# Computational notebook: an antibody Fv against a LexA repressor DNA-binding domain-containing protein

The target is the LexA repressor DNA-binding domain-containing protein from Bacillota. Residues are numbered sequentially along each chain as shown.

Target sequence: MVDDARIIDAIEELSGKGYPPTFRELMQEVGLRSPSTIKCRLEKLRRAGYVDWQPKQPRTLRVVRRV

Starting antibody, heavy and light variable domains: VH: EVQLLESGGGLVQPGGSLRLSCAASGFTVSGYIGMWVRQAPGKGLEWVSGIGPGIDIIVYADSVKGRFTISRDNSKNTLYLQMNSLRAEDTAVYYCAYTDYDINENSETNIWGQGTMVTVSS VL: DIQMTQSPSTLSASVGDRVTITCRASQSVSTWLAWYQQKPGKAPKLLIYKASSLASGVPSRFSGSGSGTEFTLTISSLQPDDFATYYCQQEYRGRTFGQGTKVEIK

The two are predicted to dock like this:
């Protein structure tokens, strides 16, 4: 089971390359098997104000709040 | 008028417990990151714990894990710190604070209380 | 916890001096770094957030720079109100502080 803090950390770690990860890259990094699962988790995090992205534009995922 | 009022500090014996409260007025706490920061007499600032808005992302400093519990009651607009198994080294002024640095809006909120003293002594 | 190390621990300076304080993190914190000022008996006051953004009401003589593991707070021309203790705080994982830098009158 992957917690929300781990997902947030992974976005930052993958962005260390100089550009944001895709949802698929993030899914693989955190060990989730389903694109729908990572999308659901990211929508929850966006509603809570921790991440954001531009719909239908790849590589726009970013962290906007950290605890 | 924005205010944070800490309460619940005092003198307690080692091994004892205290519950700190931080009542907020003039803003709604549910949208902010809440935290507790302590400062021992004559010493520097030490972050203790934080709790994020929305979902319960909670973090603790290593020095307090397993002994302290942060919580938030949005209906009372109040942040809490339950401190158990207190030690002499927990003696400090405890500040509550709220922060929100919305990177999308280039805005910041940073609100501090005046602190409440906790003394752990035989 | 991520360790934050400030230098110097104490700095003696005169009004008008340029003051530079550095902060090093034990691992990268990206730009998730804040600077605080604290005077005796008072709560800390935010100066800089997100490494380089000036907080509301803070004089423009304060500036911050850096990313990753090394950060700098600069006061371009020290004023009497600036004699205080300064702390960096990483905000990447938890919110640990540096040990502080006391700026004293020379």
């Amino acid at each position: 089971m992957v917690d929300d803090a781990r997902i947030i950390d992974a976005i930052e770690e993958l962005s260390g390359k100089g550009y944001p990860p895709t949802f698929r890259e993030l899914m693989q990094e955190v060990g989730l098997r389903s694109p729908s699962t990572i999308k659901c988790r990211l929508e929850k995090l966006r509603r809570a104000g921790y991440v954001d992205w531009q719909p239908k534009q790849p590589r726009t995922l970013r962290v906007v709040r950290r605890v | 008028e924005v205010q944070l009022l800490e309460s619940g500090g005092g003198l307690v014996q080692p091994g004892g417990s205290l519950r700190l409260s931080c009542a907020a007025s003039g803003f709604t706490v549910s949208g902010y990151i809440g935290m507790w920061v302590r400062q021992a007499p004559g010493k520097g600032l030490e972050w203790v714990s934080g709790i994020g808005p929305g979902i319960d992302i909670i973090v603790y400093a290593d020095s307090v894990k397993g002994r302290f519990t942060i919580s938030r009651d949005n209906s009372k607009n109040t942040l809490y710190l339950q401190m158990n198994s207190l030690r002499a080294e927990d003696t400090a002024v405890y500040y509550c604070a709220y922060t929100d640095y919305d990177i999308n809006e280039n805005s910041e909120t940073n609100i501090w209380g005046q602190g409440t003293m906790v003394t752990v002594s035989s | 916890d991520i360790q934050m190390t400030q230098s110097p621990s104490t700095l003696s300076a005169s009004v008008g001096d340029r003051v530079t304080i550095t902060c090093r993190a034990s691992q990268s914190v990206s730009t998730w770094l804040a600077w605080y000022q604290q005077k005796p008996g008072k709560a800390p006051k935010l100066l800089i957030y997100k490494a380089s953004s000036l907080a509301s009401g803070v004089p423009s003589r304060f500036s911050g720079s850096g990313s990753g593991t090394e950060f700098t707070l600069t006061i371009s021309s020290l004023q009497p109100d600036d004699f205080a203790t300064y702390y960096c705080q990483q905000e990447y994982r938890g919110r640990t502080f540096g040990q502080g830098t006391k700026v004293e009158i020379k």

Every structure and every binding outcome here is a computer prediction; nothing has been measured.

## Light-chain R93N

Light-chain Arg93 sits in CDR-L3, where it forms a salt bridge with target Asp9. The replacement, Asn93, is polar but uncharged. The mutant comes out far behind the starting design in the prediction, so the start remains the best design so far. The model cannot place Asn93 with confidence. A likely reason is the lost positive charge, which leaves Asp9 without its ionic partner.

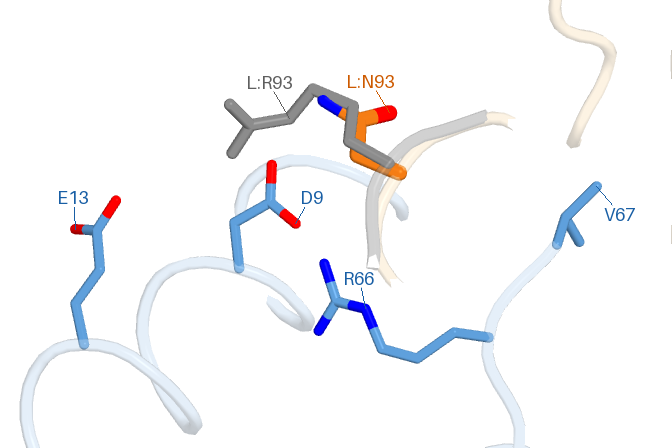
Light-chain R93N laid onto the earlier design's pose, with target Asp9, Glu13, Arg66 and Val67; the old side chain is gray, the new one orange and the target's residues blue. In every panel, a dashed line is a polar contact in that particular model; a bond that most other predictions lack is treated as absent in the text.

## Heavy-chain I57D + light-chain Y92V

Heavy-chain Ile57, in CDR-H2, rests against target Tyr50 and Val67. Light-chain Tyr92, in CDR-L3, lies against Glu12 and Arg66 and hydrogen bonds to Arg66 through its backbone. This double mutant replaces both. By the score it is inferior to the best design so far, which stays the start. The pose shifts: Asp57 keeps only Val67, Val92 keeps only a backbone hydrogen bond to Arg66, and neighbouring heavy-chain Ile55 loses Asp4 and Lys44. A charged group is probably a poor substitute for a greasy one beside Val67, but the pair does not show which replacement costs more.

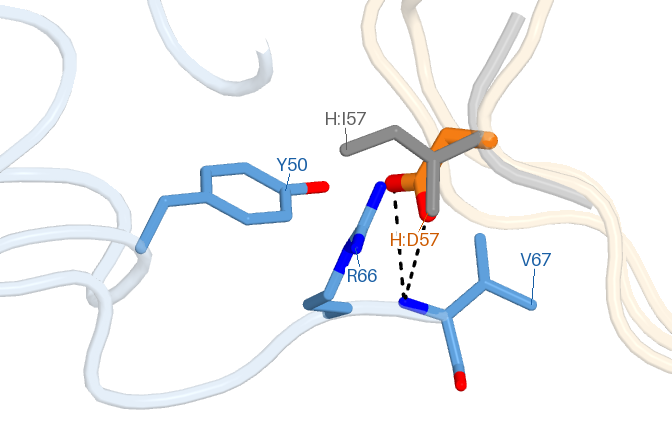
Heavy-chain I57D, with the old binder laid onto the new pose, near target Tyr50, Arg66 and Val67.

## Heavy-chain G52L + I55M

Both positions are in CDR-H2. Heavy-chain Gly52 only grazes target Tyr50 and Val67, while Ile55 fits against Asp4, Lys44, Ala48 and Tyr50. The modelled interface deteriorates sharply against the best design so far, and the start is kept. Neither new side chain settles into a dependable position. Leucine is much bulkier than glycine and may crowd the loop, though the methionine could share the blame.

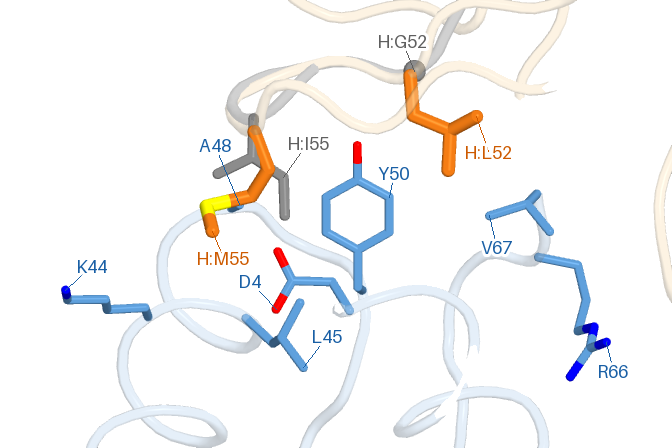
Heavy-chain I55M and G52L, with target Asp4, Lys44, Leu45, Ala48, Tyr50, Arg66 and Val67.

## Heavy-chain I55W + V59D

Here Ile55, with the same four target neighbours, is replaced together with heavy-chain Val59, a CDR-H2 residue that rests against target Val67. Again the mutant is far inferior by the score, and the best design so far does not change. The model gives no trustworthy placement for Trp55 or Asp59. Tryptophan may be too large for the space isoleucine fills, and aspartate is a poor match for Val67; the two effects cannot be separated.

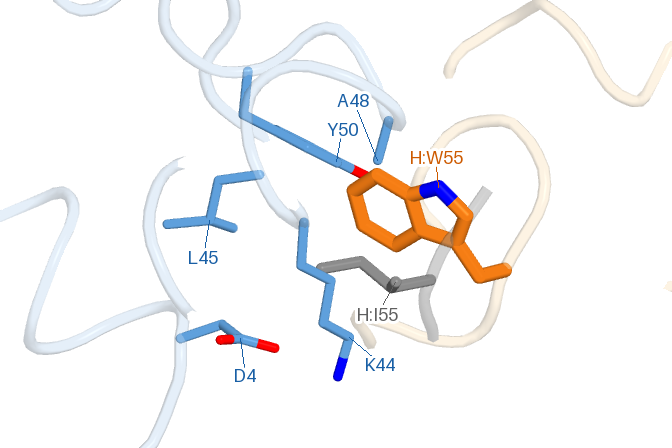
Heavy-chain I55W laid onto the earlier design's pose, with target Asp4, Lys44, Leu45, Ala48 and Tyr50.

## Heavy-chain V59I

The same Val59, touching target Val67, now becomes isoleucine alone. The prediction puts this mutant level with the best design so far, and the start is retained. Ile59 still lies against Val67 and reaches nothing new, so the slightly larger hydrophobic side chain apparently adds little.

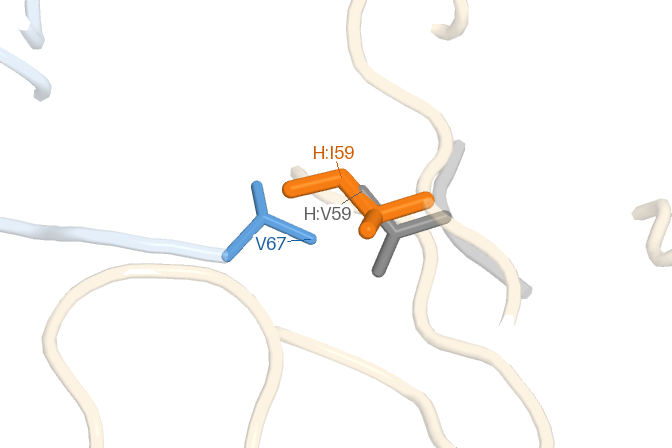
Heavy-chain V59I beside target Val67.

## Light-chain Y92P

Light-chain Tyr92, which lies against target Glu12 and Arg66 and bonds to Arg66 through its backbone, is replaced by proline. The mutant comes out behind in the prediction; the start is still the best design so far. Pro92 keeps the backbone hydrogen bond and some packing against Arg66, but loses Glu12. Elsewhere, light-chain Arg93 loses its salt bridge with Asp9. Proline is smaller and lacks an aromatic ring, which probably leaves less surface to cover the target here.

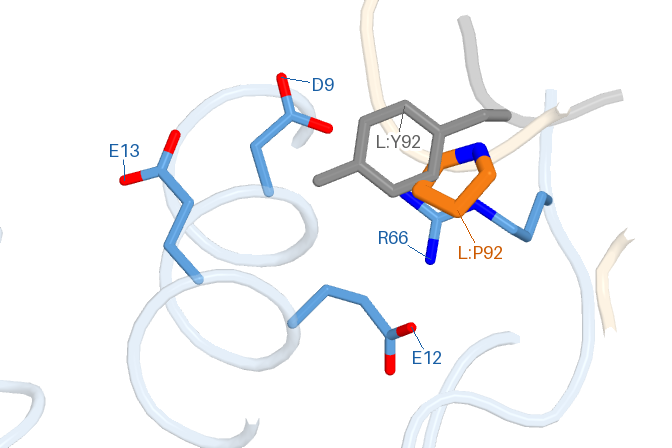
Light-chain Y92P, with target Asp9, Glu12, Glu13 and Arg66.

## Heavy-chain Y101R

Heavy-chain Tyr101, in CDR-H3, makes only slight contact with target Val64. With arginine in its place, the modelled interface improves, and this mutant becomes the best design so far. The Arg101 side chain hydrogen bonds to the backbone of Val64, and heavy-chain Gly31 gains a backbone hydrogen bond to Arg65. Heavy-chain Asn104 gives up its hydrogen bond to Arg62. The likely benefit is a long, polar side chain that can reach the target's backbone, even in a stretch rich in arginine.

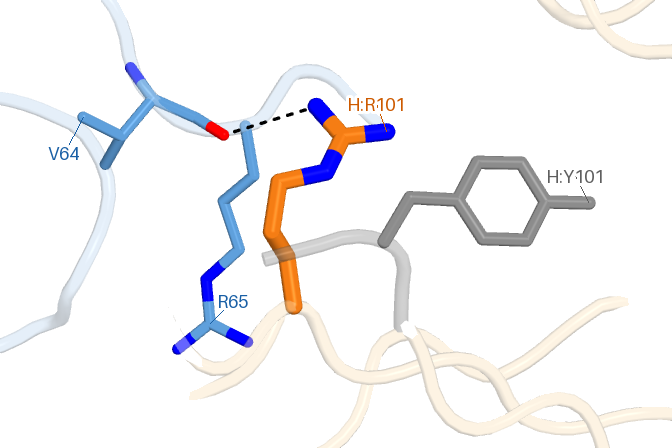
Heavy-chain Y101R, with target Val64 and Arg65.

## Light-chain E91V

Light-chain Glu91, in CDR-L3, lies at the edge of contact with target Arg66. Valine replaces it in the Y101R design. This mutant is inferior by the score, so Y101R remains the best design so far. Val91 does gain a backbone hydrogen bond to Arg66, yet heavy-chain Asp100 loses its salt bridge with Arg65 and Arg101 loses its bond to the Val64 backbone. Removing a negative charge near Arg66 may contribute, but the contacts do not explain why the distant losses follow.

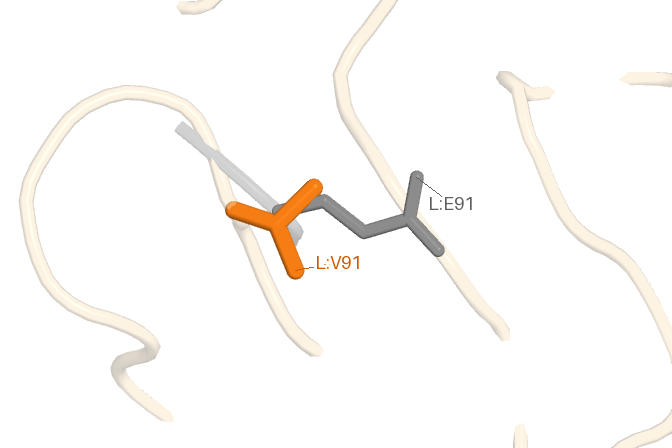
Light-chain E91V; no target residue is close enough to be drawn.

## Heavy-chain I57Q

In the current best design, heavy-chain Ile57 lies against target Asp4, Tyr50 and Val67. Glutamine takes its place, with no other change. The predicted result is far worse, and Y101R is kept. Gln57 has no reliable position in the model. Glutamine is similar in reach but polar, which suggests that this spot rewards a hydrophobic side chain.

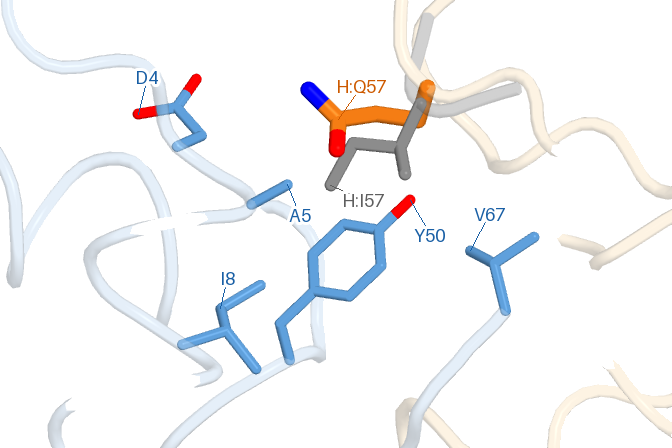
Heavy-chain I57Q laid onto the earlier design's pose, with target Asp4, Ala5, Ile8, Tyr50 and Val67.

## Heavy-chain D100Y + light-chain E91V

Heavy-chain Asp100, in CDR-H3, forms a salt bridge with target Arg65; light-chain Glu91 only brushes Arg66. Both are replaced. The double mutant comes out ahead in the prediction and becomes the best design so far, carrying Y101R, D100Y and E91V. Tyr100 hydrogen bonds to Arg65 and also lies against it, while Val91 still barely meets Arg66. Since E91V alone scored worse, the tyrosine is the likelier source of the gain, perhaps because its aromatic ring covers Arg65. D100Y was not tried alone, so a joint effect remains possible.

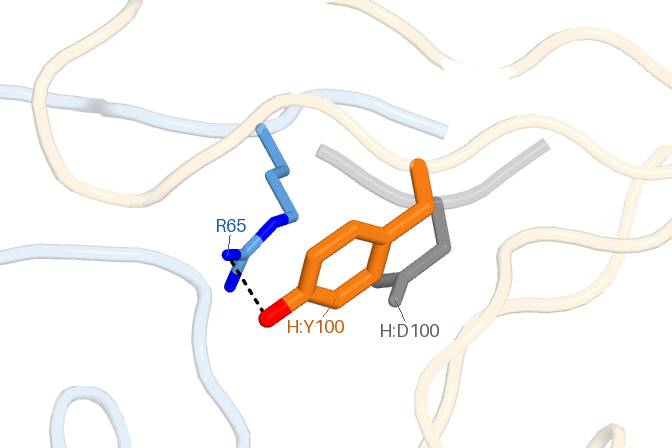
Heavy-chain D100Y, with target Arg65.

## Light-chain W32E + V91D

Light-chain Trp32, in CDR-L1, hydrogen bonds to target Glu12 and spreads over Glu12, Val63, Val64, Arg65 and Arg66. Val91 makes marginal contact with Arg66. With both replaced, the modelled interface deteriorates, and the best design so far stands. Glu32 sits near Glu12, where like charges should repel, and the broad aromatic surface is gone. Asp91 touches Arg66 no more firmly than valine did. The tryptophan's loss looks the more costly, though the pair does not prove it.

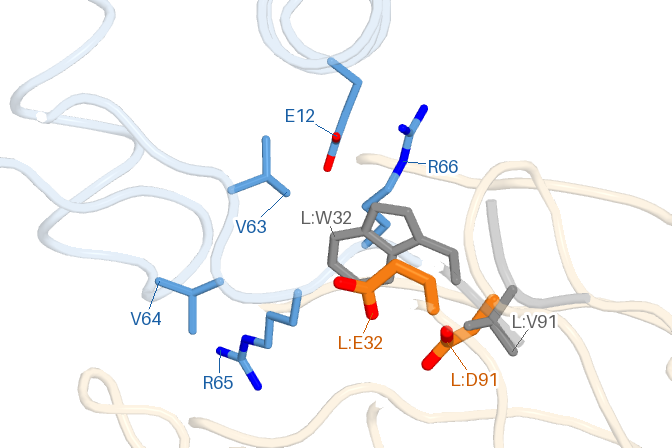
Light-chain W32E and V91D, with target Glu12, Val63, Val64, Arg65 and Arg66.

## Heavy-chain G50A + light-chain R93K

Heavy-chain Gly50, in CDR-H2, just reaches target Val67. Light-chain Arg93 now forms salt bridges with Asp9 and Glu13, but also lies close to the like-charged Arg66. This double mutant is superior by the score and becomes the best design so far, adding both replacements to the earlier three. Ala50 packs against Val67, which fits the small hydrophobic group it adds. Lys93 keeps the positive charge but holds no steady contact. How much each replacement contributes is unknown.

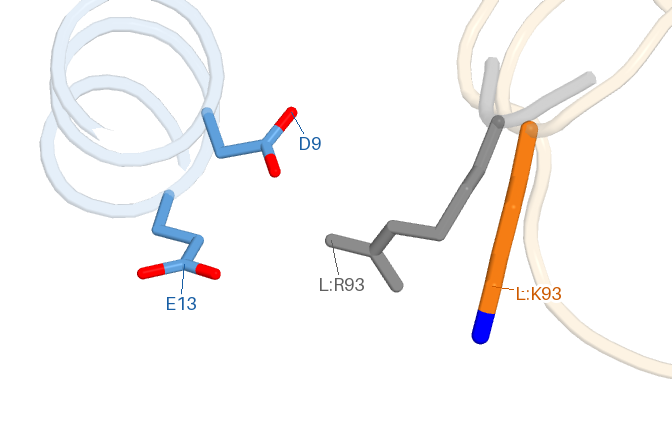
Light-chain R93K, with target Asp9 and Glu13.

## Heavy-chain D102N

Heavy-chain Asp102, in CDR-H3, has only a faint contact with target Val64. Asparagine is nearly the same size but carries no charge. The mutant comes out behind the best design so far, which is retained. Asn102 has no lasting target contact, and nearby heavy-chain residues suffer: Ile103 loses Gly49 and its backbone hydrogen bond to Arg62, and Glu105 loses its salt bridge with Arg62. Less negative charge near the target's arginines may matter, but the direct contacts explain little.

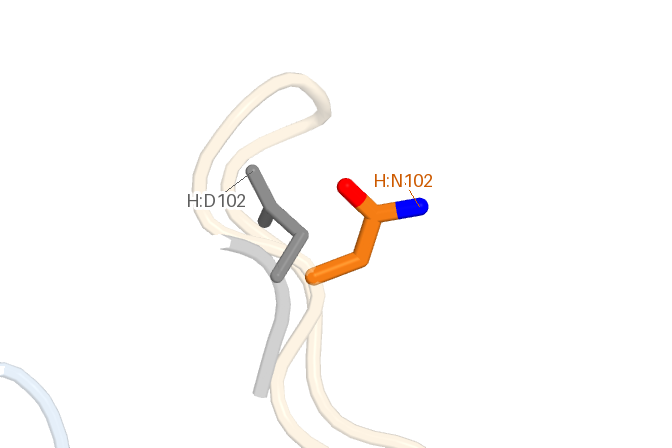
Heavy-chain D102N; no target residue is close enough to be drawn.

## Light-chain W32P + G94R

Trp32, with its hydrogen bond to target Glu12 and its wide contact surface, is replaced by proline. Light-chain Gly94, a CDR-L3 residue that scarcely meets Val67, becomes arginine. The predicted interface is far worse, and the best design so far holds. Arg94 forms a salt bridge with Asp9, but Pro32 finds no stable contact, and heavy-chain Gly31, Ile33 and Pro53 each lose contacts. One new ionic pair probably does not make up for the missing aromatic surface, although Arg94 may do harm of its own.

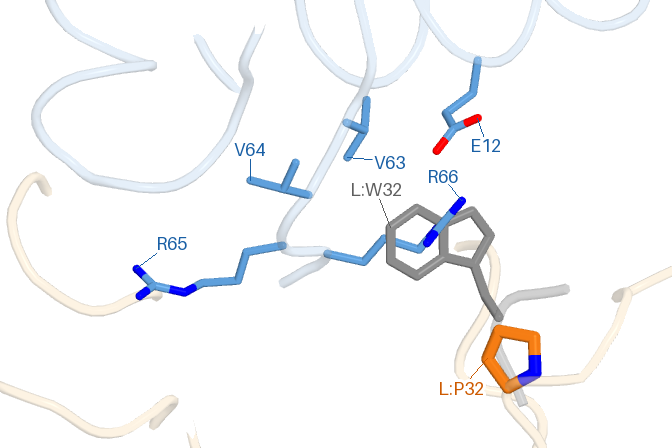
Light-chain W32P, with target Glu12, Val63, Val64, Arg65 and Arg66.

## Heavy-chain I33T + I103R

Heavy-chain Ile33, in CDR-H1, rests against target Arg65 and Val67. Ile103, in CDR-H3, lies against Gly49, Asp52 and Val64 and hydrogen bonds to Arg62 through its backbone. With both replaced, the mutant falls far behind in the prediction, and the best design so far is unchanged. Thr33 only skims Arg66 and Val67, and Arg103 holds no steady contact. Both replacements give up hydrophobic surface, the probable reason, but their shares cannot be told apart.

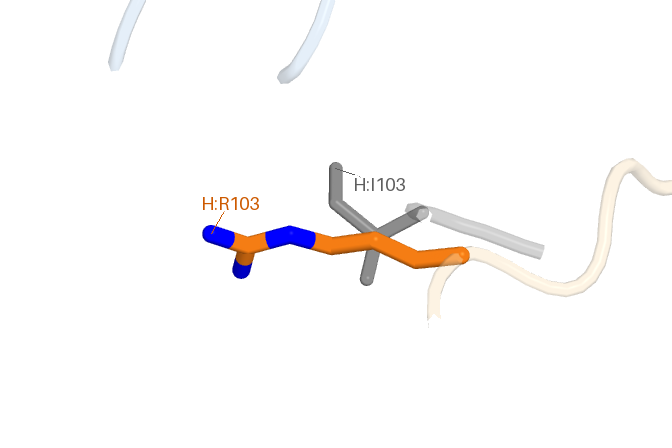
Heavy-chain I103R, with the old binder laid onto the new pose; no target residue is close enough to be drawn.

## The overall best design

The best design overall is the one reached with G50A + R93K. It carries heavy-chain G50A, D100Y and Y101R and light-chain E91V and R93K, and it is predicted to be far better than the start.

Final antibody, heavy and light variable domains: VH: EVQLLESGGGLVQPGGSLRLSCAASGFTVSGYIGMWVRQAPGKGLEWVSAIGPGIDIIVYADSVKGRFTISRDNSKNTLYLQMNSLRAEDTAVYYCAYTYRDINENSETNIWGQGTMVTVSS VL: DIQMTQSPSTLSASVGDRVTITCRASQSVSTWLAWYQQKPGKAPKLLIYKASSLASGVPSRFSGSGSGTEFTLTISSLQPDDFATYYCQQVYKGRTFGQGTKVEIK

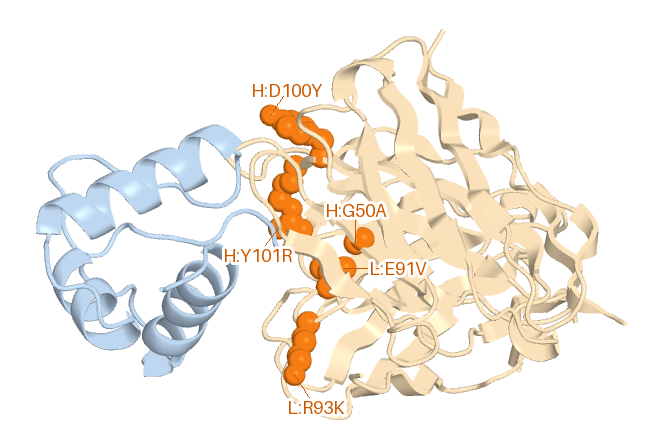
The whole final complex, with the target pale blue, the binder pale orange and the side chains that differ from the start as orange spheres.

## What this target wants from a binder

The predictions favor a hydrophobic heavy-chain surface against the target's Tyr50 and Val67. Position 57 gives the clearest lesson: keep isoleucine and avoid polar or charged side chains. Position 59 accepts valine or isoleucine equally. Isoleucine at 33, 55 and 103 also looks worth keeping, though their replacements were tested only in pairs. Alanine at 50 is promising with the same reservation.

Around the target's arginine-rich end, arginine at heavy-chain 101 is favored for its reach to the Val64 backbone. Aspartate at 102 is better kept than neutralized. Tyrosine at 100 is promising, but it arrived with E91V and is not among the main contacts of the final model. Valine at light-chain 91 depends on its surroundings: it was worse alone and acceptable beside Tyr100.

On the light chain, the predictions favor broad aromatic side chains: tyrosine at 92 and, less certainly because both tests were paired, tryptophan at 32. Avoid a negative charge facing Glu12. Position 93, near acidic Asp9 and Glu13, appears to want a positive charge; asparagine fares badly, while lysine is tolerated at least alongside G50A.